# A minibinder against an Lrp/AsnC ligand binding domain

An exposed leucine, ringed by charged and mostly acidic side chains, marks the binding site on this target, an Lrp/AsnC ligand binding domain-containing protein from Rhodobacterales. All structures and binding effects here are computed, not measured.

Target sequence: MNTVFIQIRCKPGSTYAVADEIALRENYAELHSTSGDWDLLLKLYIPEGEDTGRFINDYILDIVGIERTHTILTFKAF

Starting minibinder, 91 residues: SERVLEAQKALYRQIRQRARETGDRASGAVLREALVRLYRAQREGPEAVREGKAEVRRAVESSRLLAEPRFRERGFRHLDRIEREYLRANS

The two are predicted to dock like this:
Amino acid sequence: MNTVFIQIRCKPGSTYAVADEIALRENYAELHSTSGDWDLLLKLYIPEGEDTGRFINDYILDIVGIERTHTILTFKAF
Amino acid sequence: SERVLEAQKALYRQIRQRARETGDRASGAVLREALVRLYRAQREGPEAVREGKAEVRRAVESSRLLAEPRFRERGFRHLDRIEREYLRANS
Repeated sequence: MNTVFIQIRCKPGSTYAVADEIALRENYAELHSTSGDWDLLLKLYIPEGEDTGRFINDYILDIVGIERTHTILTFKAF
Repeated sequence: SERVLEAQKALYRQIRQRARETGDRASGAVLREALVRLYRAQREGPEAVREGKAEVRRAVESSRLLAEPRFRERGFRHLDRIEREYLRANS
């Protein structure tokens, strides 16, 4: 299992709706609202054997209300 | 409640899987949005949950995504379970 973090910017007024949709999905570990240019920070588990880039795209692509994302890959947990 | 969330995730998963299988993303999004509104309705009480359930049911009935009887029947069973588990947890 591999962990990634995704910064999410939502369309105006959409943040709670996006968060509620993610709450109904599998594989997320944590979801936080954040200050600054991003609205949400998502900690996502990538199942073993999945292509990381494709999995993230498939996860994000069909969520209504997302304007932009930025993916932070991780390599080692200390 | 944990049982209510499990029932909602089951219906959400079915909708998402069917949208992927058929390529009908627009229908999938409409149904998921209705289900998310039902999820949020739990914070407002049983009357809002009944209204949200009715909305999801109407969306399923007007959609081609779950038009085949076996998918539609499964979807309605999940939807009924959502309300049943909600009422049990909030009685």

The leucine, Leu24, shares a target helix with Asp20, Glu21 and Ala23, while nearby loops carry Arg25, Glu26, Asp62 and Val64. The binder faces them with helices 1 and 2. Each candidate is made from, and compared with, the best design so far, called the incumbent.

## The target helix and its neighbouring loops

In the Val36 to Gly variant, the predicted bond with the target is far weaker than in the incumbent. Val36, on helix 2, rests against target Glu21, and without it no reliable complex emerges. Glycine removes that packing and may also loosen the helix.

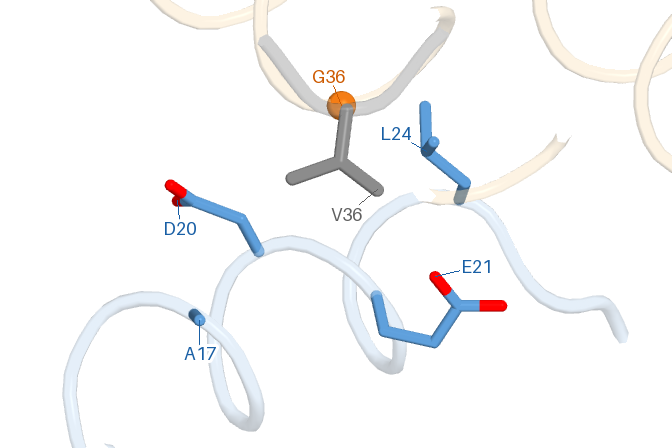
Val36 to Gly beside target Glu21 and Leu24, with the old side chain gray, the new one orange and target residues blue. Here and below, any dashes link polar atoms that lie close in one sampled model; the discussion ignores those that don't recur across predictions.

Combining Gln8 to Arg, Arg32 to Val and Val36 to Thr makes modelled binding far weaker. Gln8 only grazes target Leu24, but Arg32 forms salt bridges with target Glu21 and Asp62, which valine cannot do. The candidate has no dependable placement, and the blame cannot be divided among its mutations.

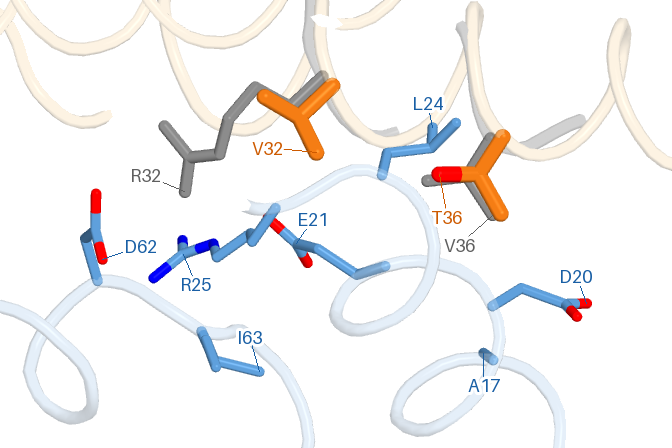
Arg32 to Val and Val36 to Thr, overlaid on the incumbent's pose near target Glu21, Arg25 and Asp62.

After Arg16 to Lys, Arg32 to Lys and Arg40 to His, the expected affinity is far lower, and the docking is uncertain. In the incumbent, Arg16 and Arg32 pair with target Asp62 and hydrogen-bond to the target backbone, while Arg40 pairs with target Asp20. Lysine keeps the charge but may miss the geometry of arginine's broad tip, though the histidine could also be responsible.

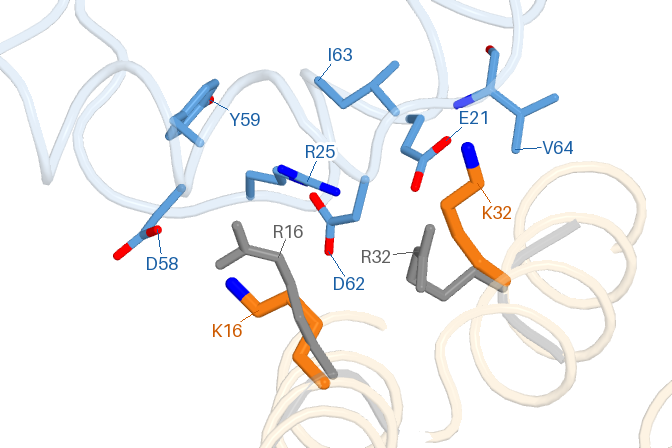
Arg16 to Lys and Arg32 to Lys, overlaid on the incumbent's pose near target Glu21, Asp58 and Asp62.

With Lys9 to Leu, Arg13 to Asp and Arg40 to Glu, the computed affinity falls sharply. Lys9 lies against target Leu24, and the two arginines pair with target Glu26 and Asp20. No clear binding mode remains, plausibly because acids would now face acids.

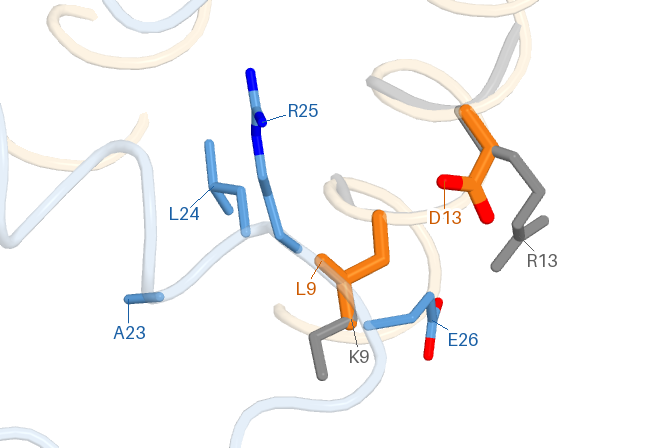
Lys9 to Leu and Arg13 to Asp, overlaid on the incumbent's pose near target Leu24 and Glu26.

Under Gln8 to Ile, predicted binding is essentially unaffected. Isoleucine turns a glancing contact from helix 1 into packing against target Leu24, and the binder's own Arg25 settles against target Leu61. The added contact brings no evident benefit, so the starting design remains the incumbent.

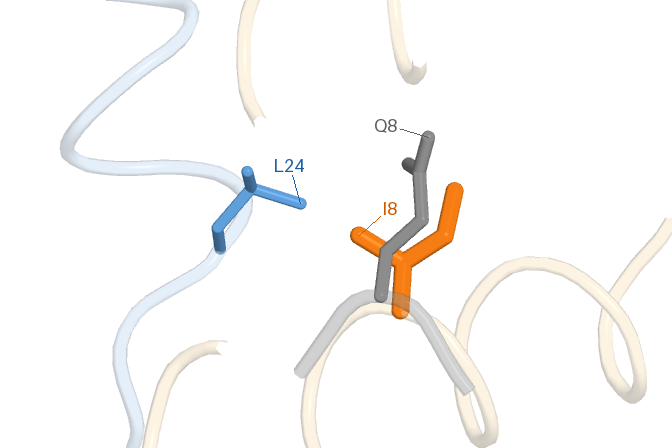
Gln8 to Ile beside target Leu24.

Owing to Arg16 to His, Glu33 to Ile and Arg40 to Lys, the modelled complex weakens greatly and has no trustworthy arrangement. Glu33 only brushes target Val64, whereas the arginines bridge to target Asp62 and Asp20. A short, mostly neutral histidine is probably a poor substitute for Arg16, but its effect is not isolated.

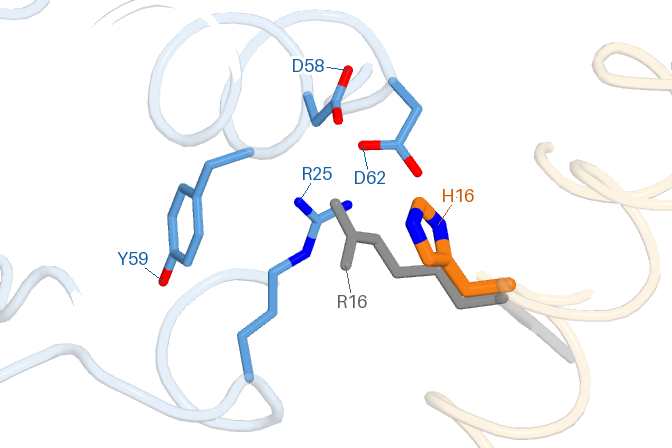
Arg16 to His, overlaid on the incumbent's pose near target Arg25, Asp58 and Asp62.

## Target Asp20, Val64 and the edges of the site

In the Arg40 to Gln variant, the bond with the target is predicted to be stronger than in the incumbent. This helix 2 position trades its salt bridge with target Asp20 for a hydrogen bond. Binder Arg43 already pairs with that aspartate, so a neutral donor may fit better than a second positive charge. Gln40 is carried forward.

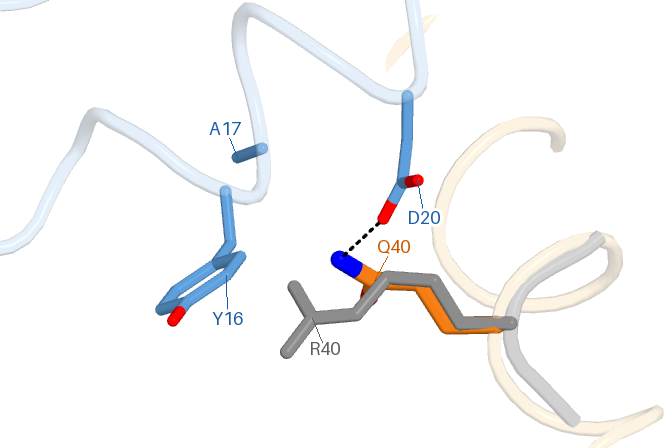
Arg40 to Gln beside target Tyr16, Ala17 and Asp20.

Ala34 to Lys makes computed binding little different. Neither side chain at this helix 2 position keeps any contact with the target, which probably explains the indifference. The mutation is dropped.

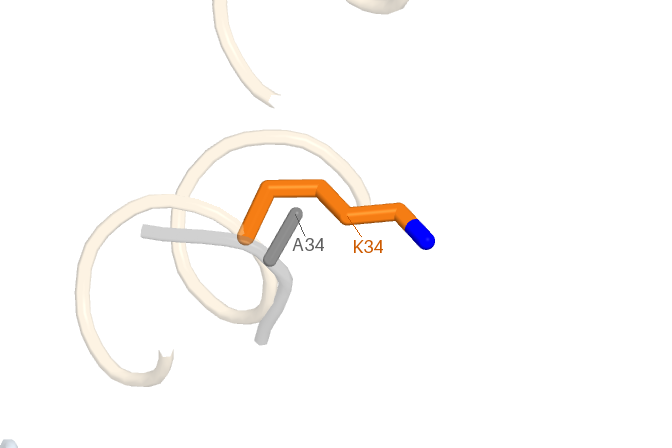
Ala34 to Lys, with no target residue close enough to draw.

After Gln8 to Ile, now on the Gln40 background, the predicted affinity is lower. Isoleucine again lies against target Leu24, which glutamine hardly reaches. The contacts do not explain the loss, but on neither background does this extra hydrophobic contact help.

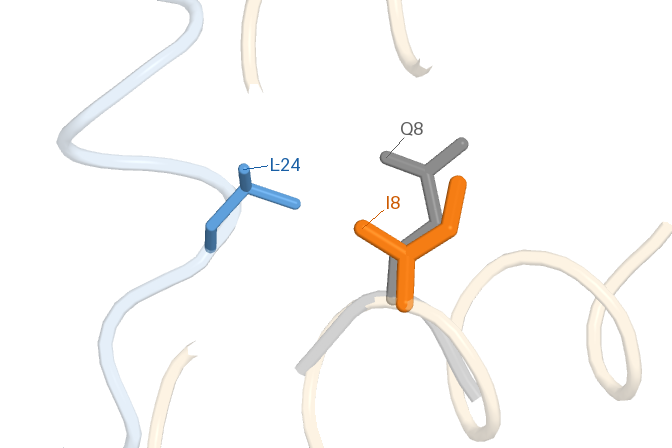
Gln8 to Ile next to target Leu24.

With Arg32 to Ile, Glu33 to Gln and Arg43 to Thr, the expected affinity falls steeply, and the binder cannot be placed reliably. Helix 2 gives up the arginines that bridge to target Glu21 and Asp20, a likelier cause than the change beside target Val64.

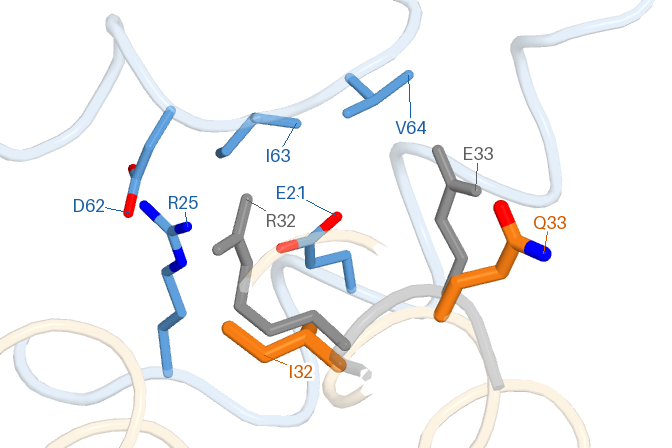
Arg32 to Ile and Glu33 to Gln, overlaid on the incumbent's pose near target Glu21, Asp62 and Val64.

Under Glu33 to Gln alone, modelled binding is better. Glutamine packs against target Val64, which glutamate only skims, and shedding a negative charge may ease the approach to this acidic surface. This suggests that the previous candidate suffers from its other two mutations. Gln33 joins Gln40 in the incumbent.

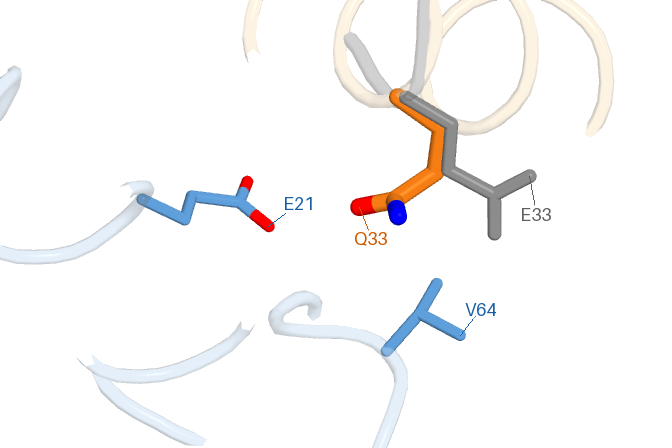
Glu33 to Gln beside target Glu21 and Val64.

Owing to Arg43 to Asn, the complex is predicted to weaken. The salt bridge to target Asp20 disappears, and the short asparagine finds no lasting partner. With binder position 40 neutral, that aspartate seems to rely on Arg43 for its countercharge.

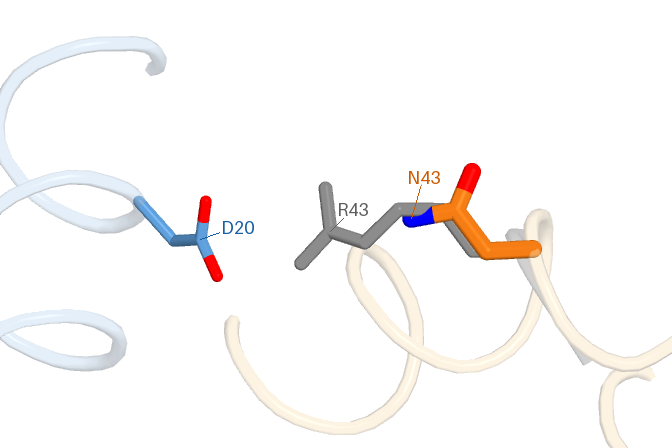
Arg43 to Asn beside target Asp20.

In the variant taking binder Arg25 to Gln, the computed bond is about as strong as in the incumbent. This helix 2 arginine has no stable target contact, and glutamine only just reaches target Asp62, apparently too lightly to matter. The incumbent stays.

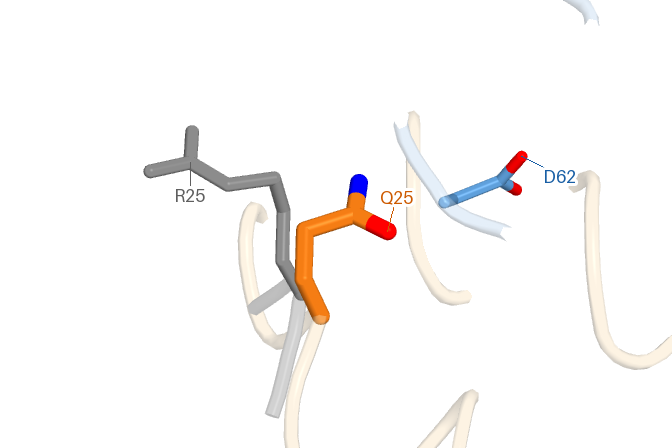
Binder Arg25 to Gln near target Asp62.

Phe71 to Asp makes no appreciable difference to predicted binding. The chemical change is drastic, but it falls on helix 4, where neither residue engages the target. It is not kept.

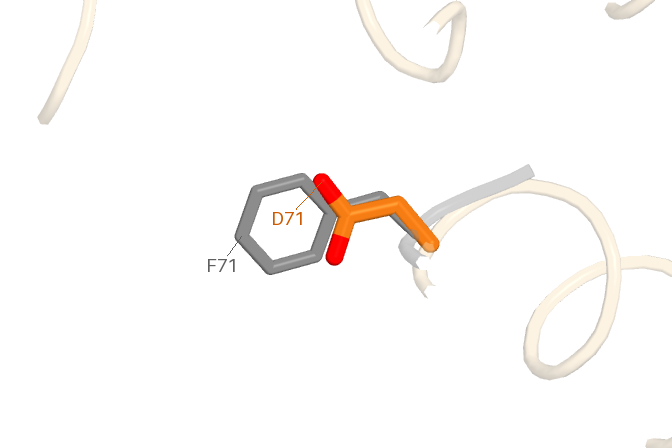
Phe71 to Asp, with no target residue near enough to show.

## Around target Leu24 and Arg25

After Arg16 to Glu, Leu35 to Ala and Tyr39 to Phe, the modelled affinity is lower. Phe39 preserves the packing against target Asp20, Ala23 and Leu24, and position 35 still grazes Leu24. Glu16 gains a salt bridge with target Arg25 but loses the links to target Asp62 and the Asp58 backbone, while binder Arg25 picks up Asp62. That exchange may be unfavorable, although no mutation here is tested alone.

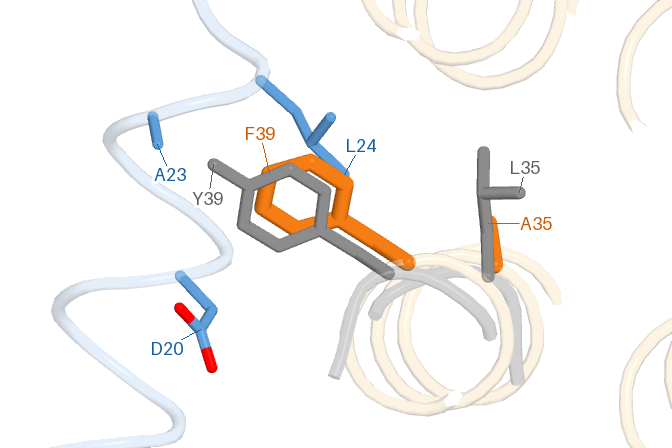
Tyr39 to Phe and Leu35 to Ala beside target Asp20, Ala23 and Leu24.

With Tyr12 to Asp, the predicted affinity falls a long way, leaving no credible docking. From helix 1, tyrosine lies across target Glu21, Leu24 and Arg25 and hydrogen-bonds to both charged residues. Aspartate lacks the ring and the reach, and probably repels Glu21 as well.

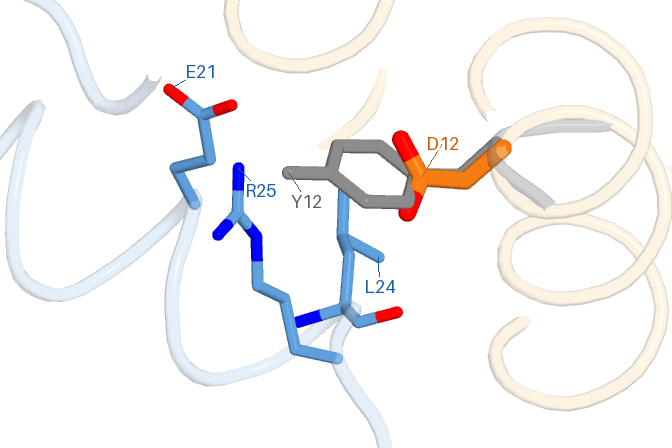
Tyr12 to Asp, overlaid on the incumbent's pose near target Glu21, Leu24 and Arg25.

## Helix 2 along the acidic face

Under Gln40 to His, computed binding is worse. Glutamine both hydrogen-bonds to and leans on target Asp20, whereas histidine scarcely meets it, although binder Val36 gains contact there. The flexible amide seems better able than a rigid ring to position a donor.

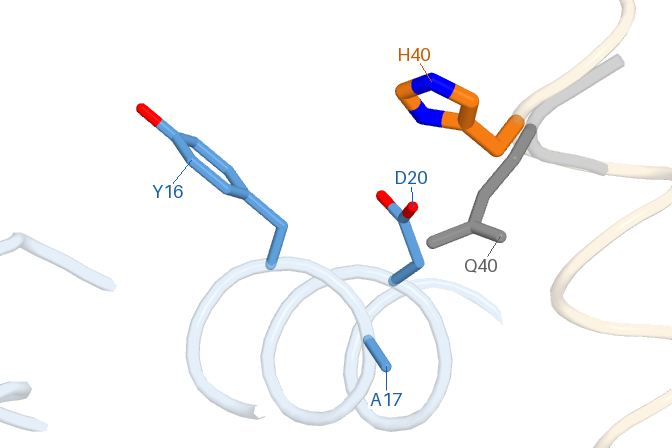
Gln40 to His beside target Tyr16, Ala17 and Asp20.

Following Arg32 to Gln, the modelled complex stays about as stable as before. A hydrogen bond replaces the salt bridge to target Glu21, and the bond to the target's Asp62 backbone survives. Binder Gln33 also gains a hydrogen bond to Glu21, and binder Arg16 packs against Asp62. Hydrogen bonding may therefore matter more than charge at position 32. The incumbent keeps its arginine.

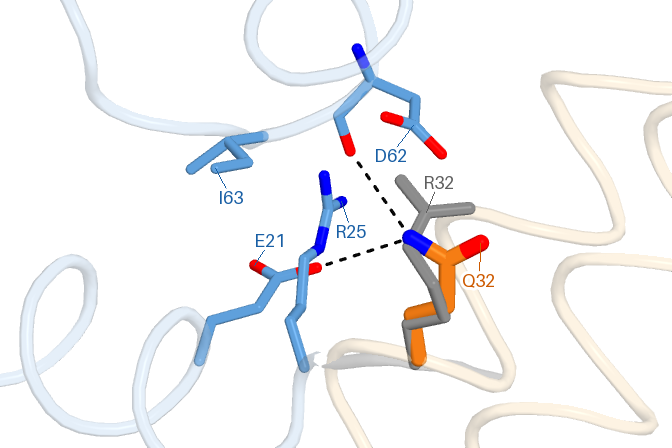
Arg32 to Gln beside target Glu21, Arg25 and Asp62.

In the variant combining binder Arg25 to Gln, Leu35 to Met and Gln42 to Thr, the predicted bond is stronger than in the incumbent. Positions 25 and 42 hold no consistent target contact before or after, and Met35 brushes target Leu24 as leucine does. Elsewhere, Gln33 swaps its packing against target Val64 for a hydrogen bond to target Glu21, and Gln40 loses its packing on target Asp20 but keeps the hydrogen bond. The gain may be indirect and cannot be assigned to one mutation. All three are kept.

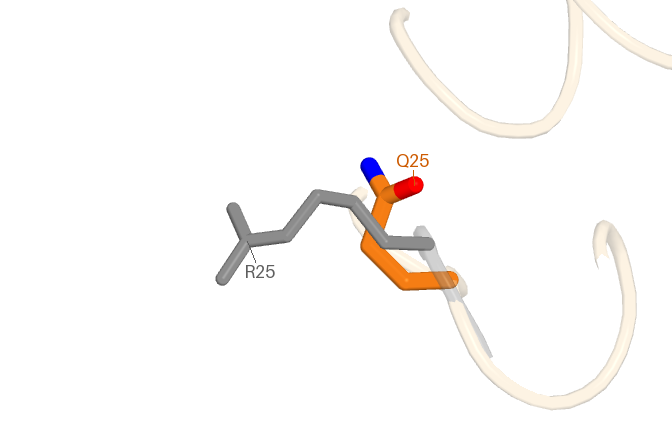
Binder Arg25 to Gln, with no target residue within drawing distance.

## The whole interface

The best design carries Arg25 to Gln, Glu33 to Gln, Leu35 to Met, Arg40 to Gln and Gln42 to Thr. It is predicted to bind far better than the start, with a confidently modelled interface.

Final sequence: SERVLEAQKALYRQIRQRARETGDQASGAVLRQAMVRLYQATREGPEAVREGKAEVRRAVESSRLLAEPRFRERGFRHLDRIEREYLRANS

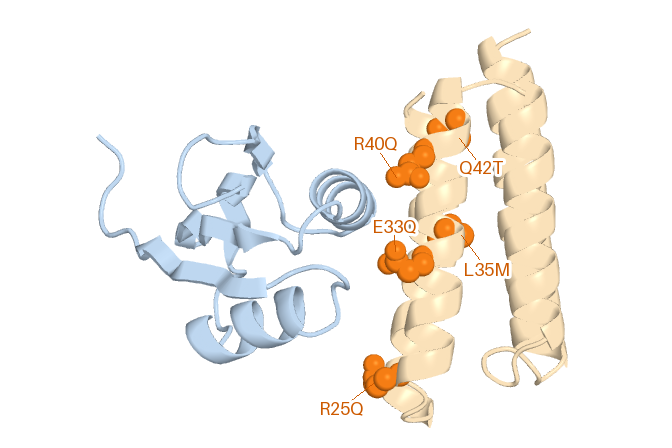
The final complex, with the target pale blue, the binder pale orange and side chains that differ from the start as orange spheres.

On binder helix 1, the predictions favor a tyrosine at position 12, covering target Leu24 while hydrogen-bonding to Glu21 and Arg25. Around it, Lys9 rests on target Leu24, and Arg13 and Arg16 pair with target Glu26 and Asp62, though these three are only tested in combinations.

On helix 2, they favor valine at 36 for packing, arginine at 43 for target Asp20, and neutral glutamines at 33 and 40 for target Glu21 and Asp20. Position 32 accepts either arginine or glutamine as a hydrogen-bond donor, and an aromatic ring at 39 covers target Ala23 and Leu24.

The predictions argue against aspartate at binder position 12, glycine at 36, histidine at 40, asparagine at 43 and, more broadly, acids facing the target's acids. Candidates that replace several interface arginines at once all fare badly, and extra hydrophobic contact from position 8 brings no predicted gain.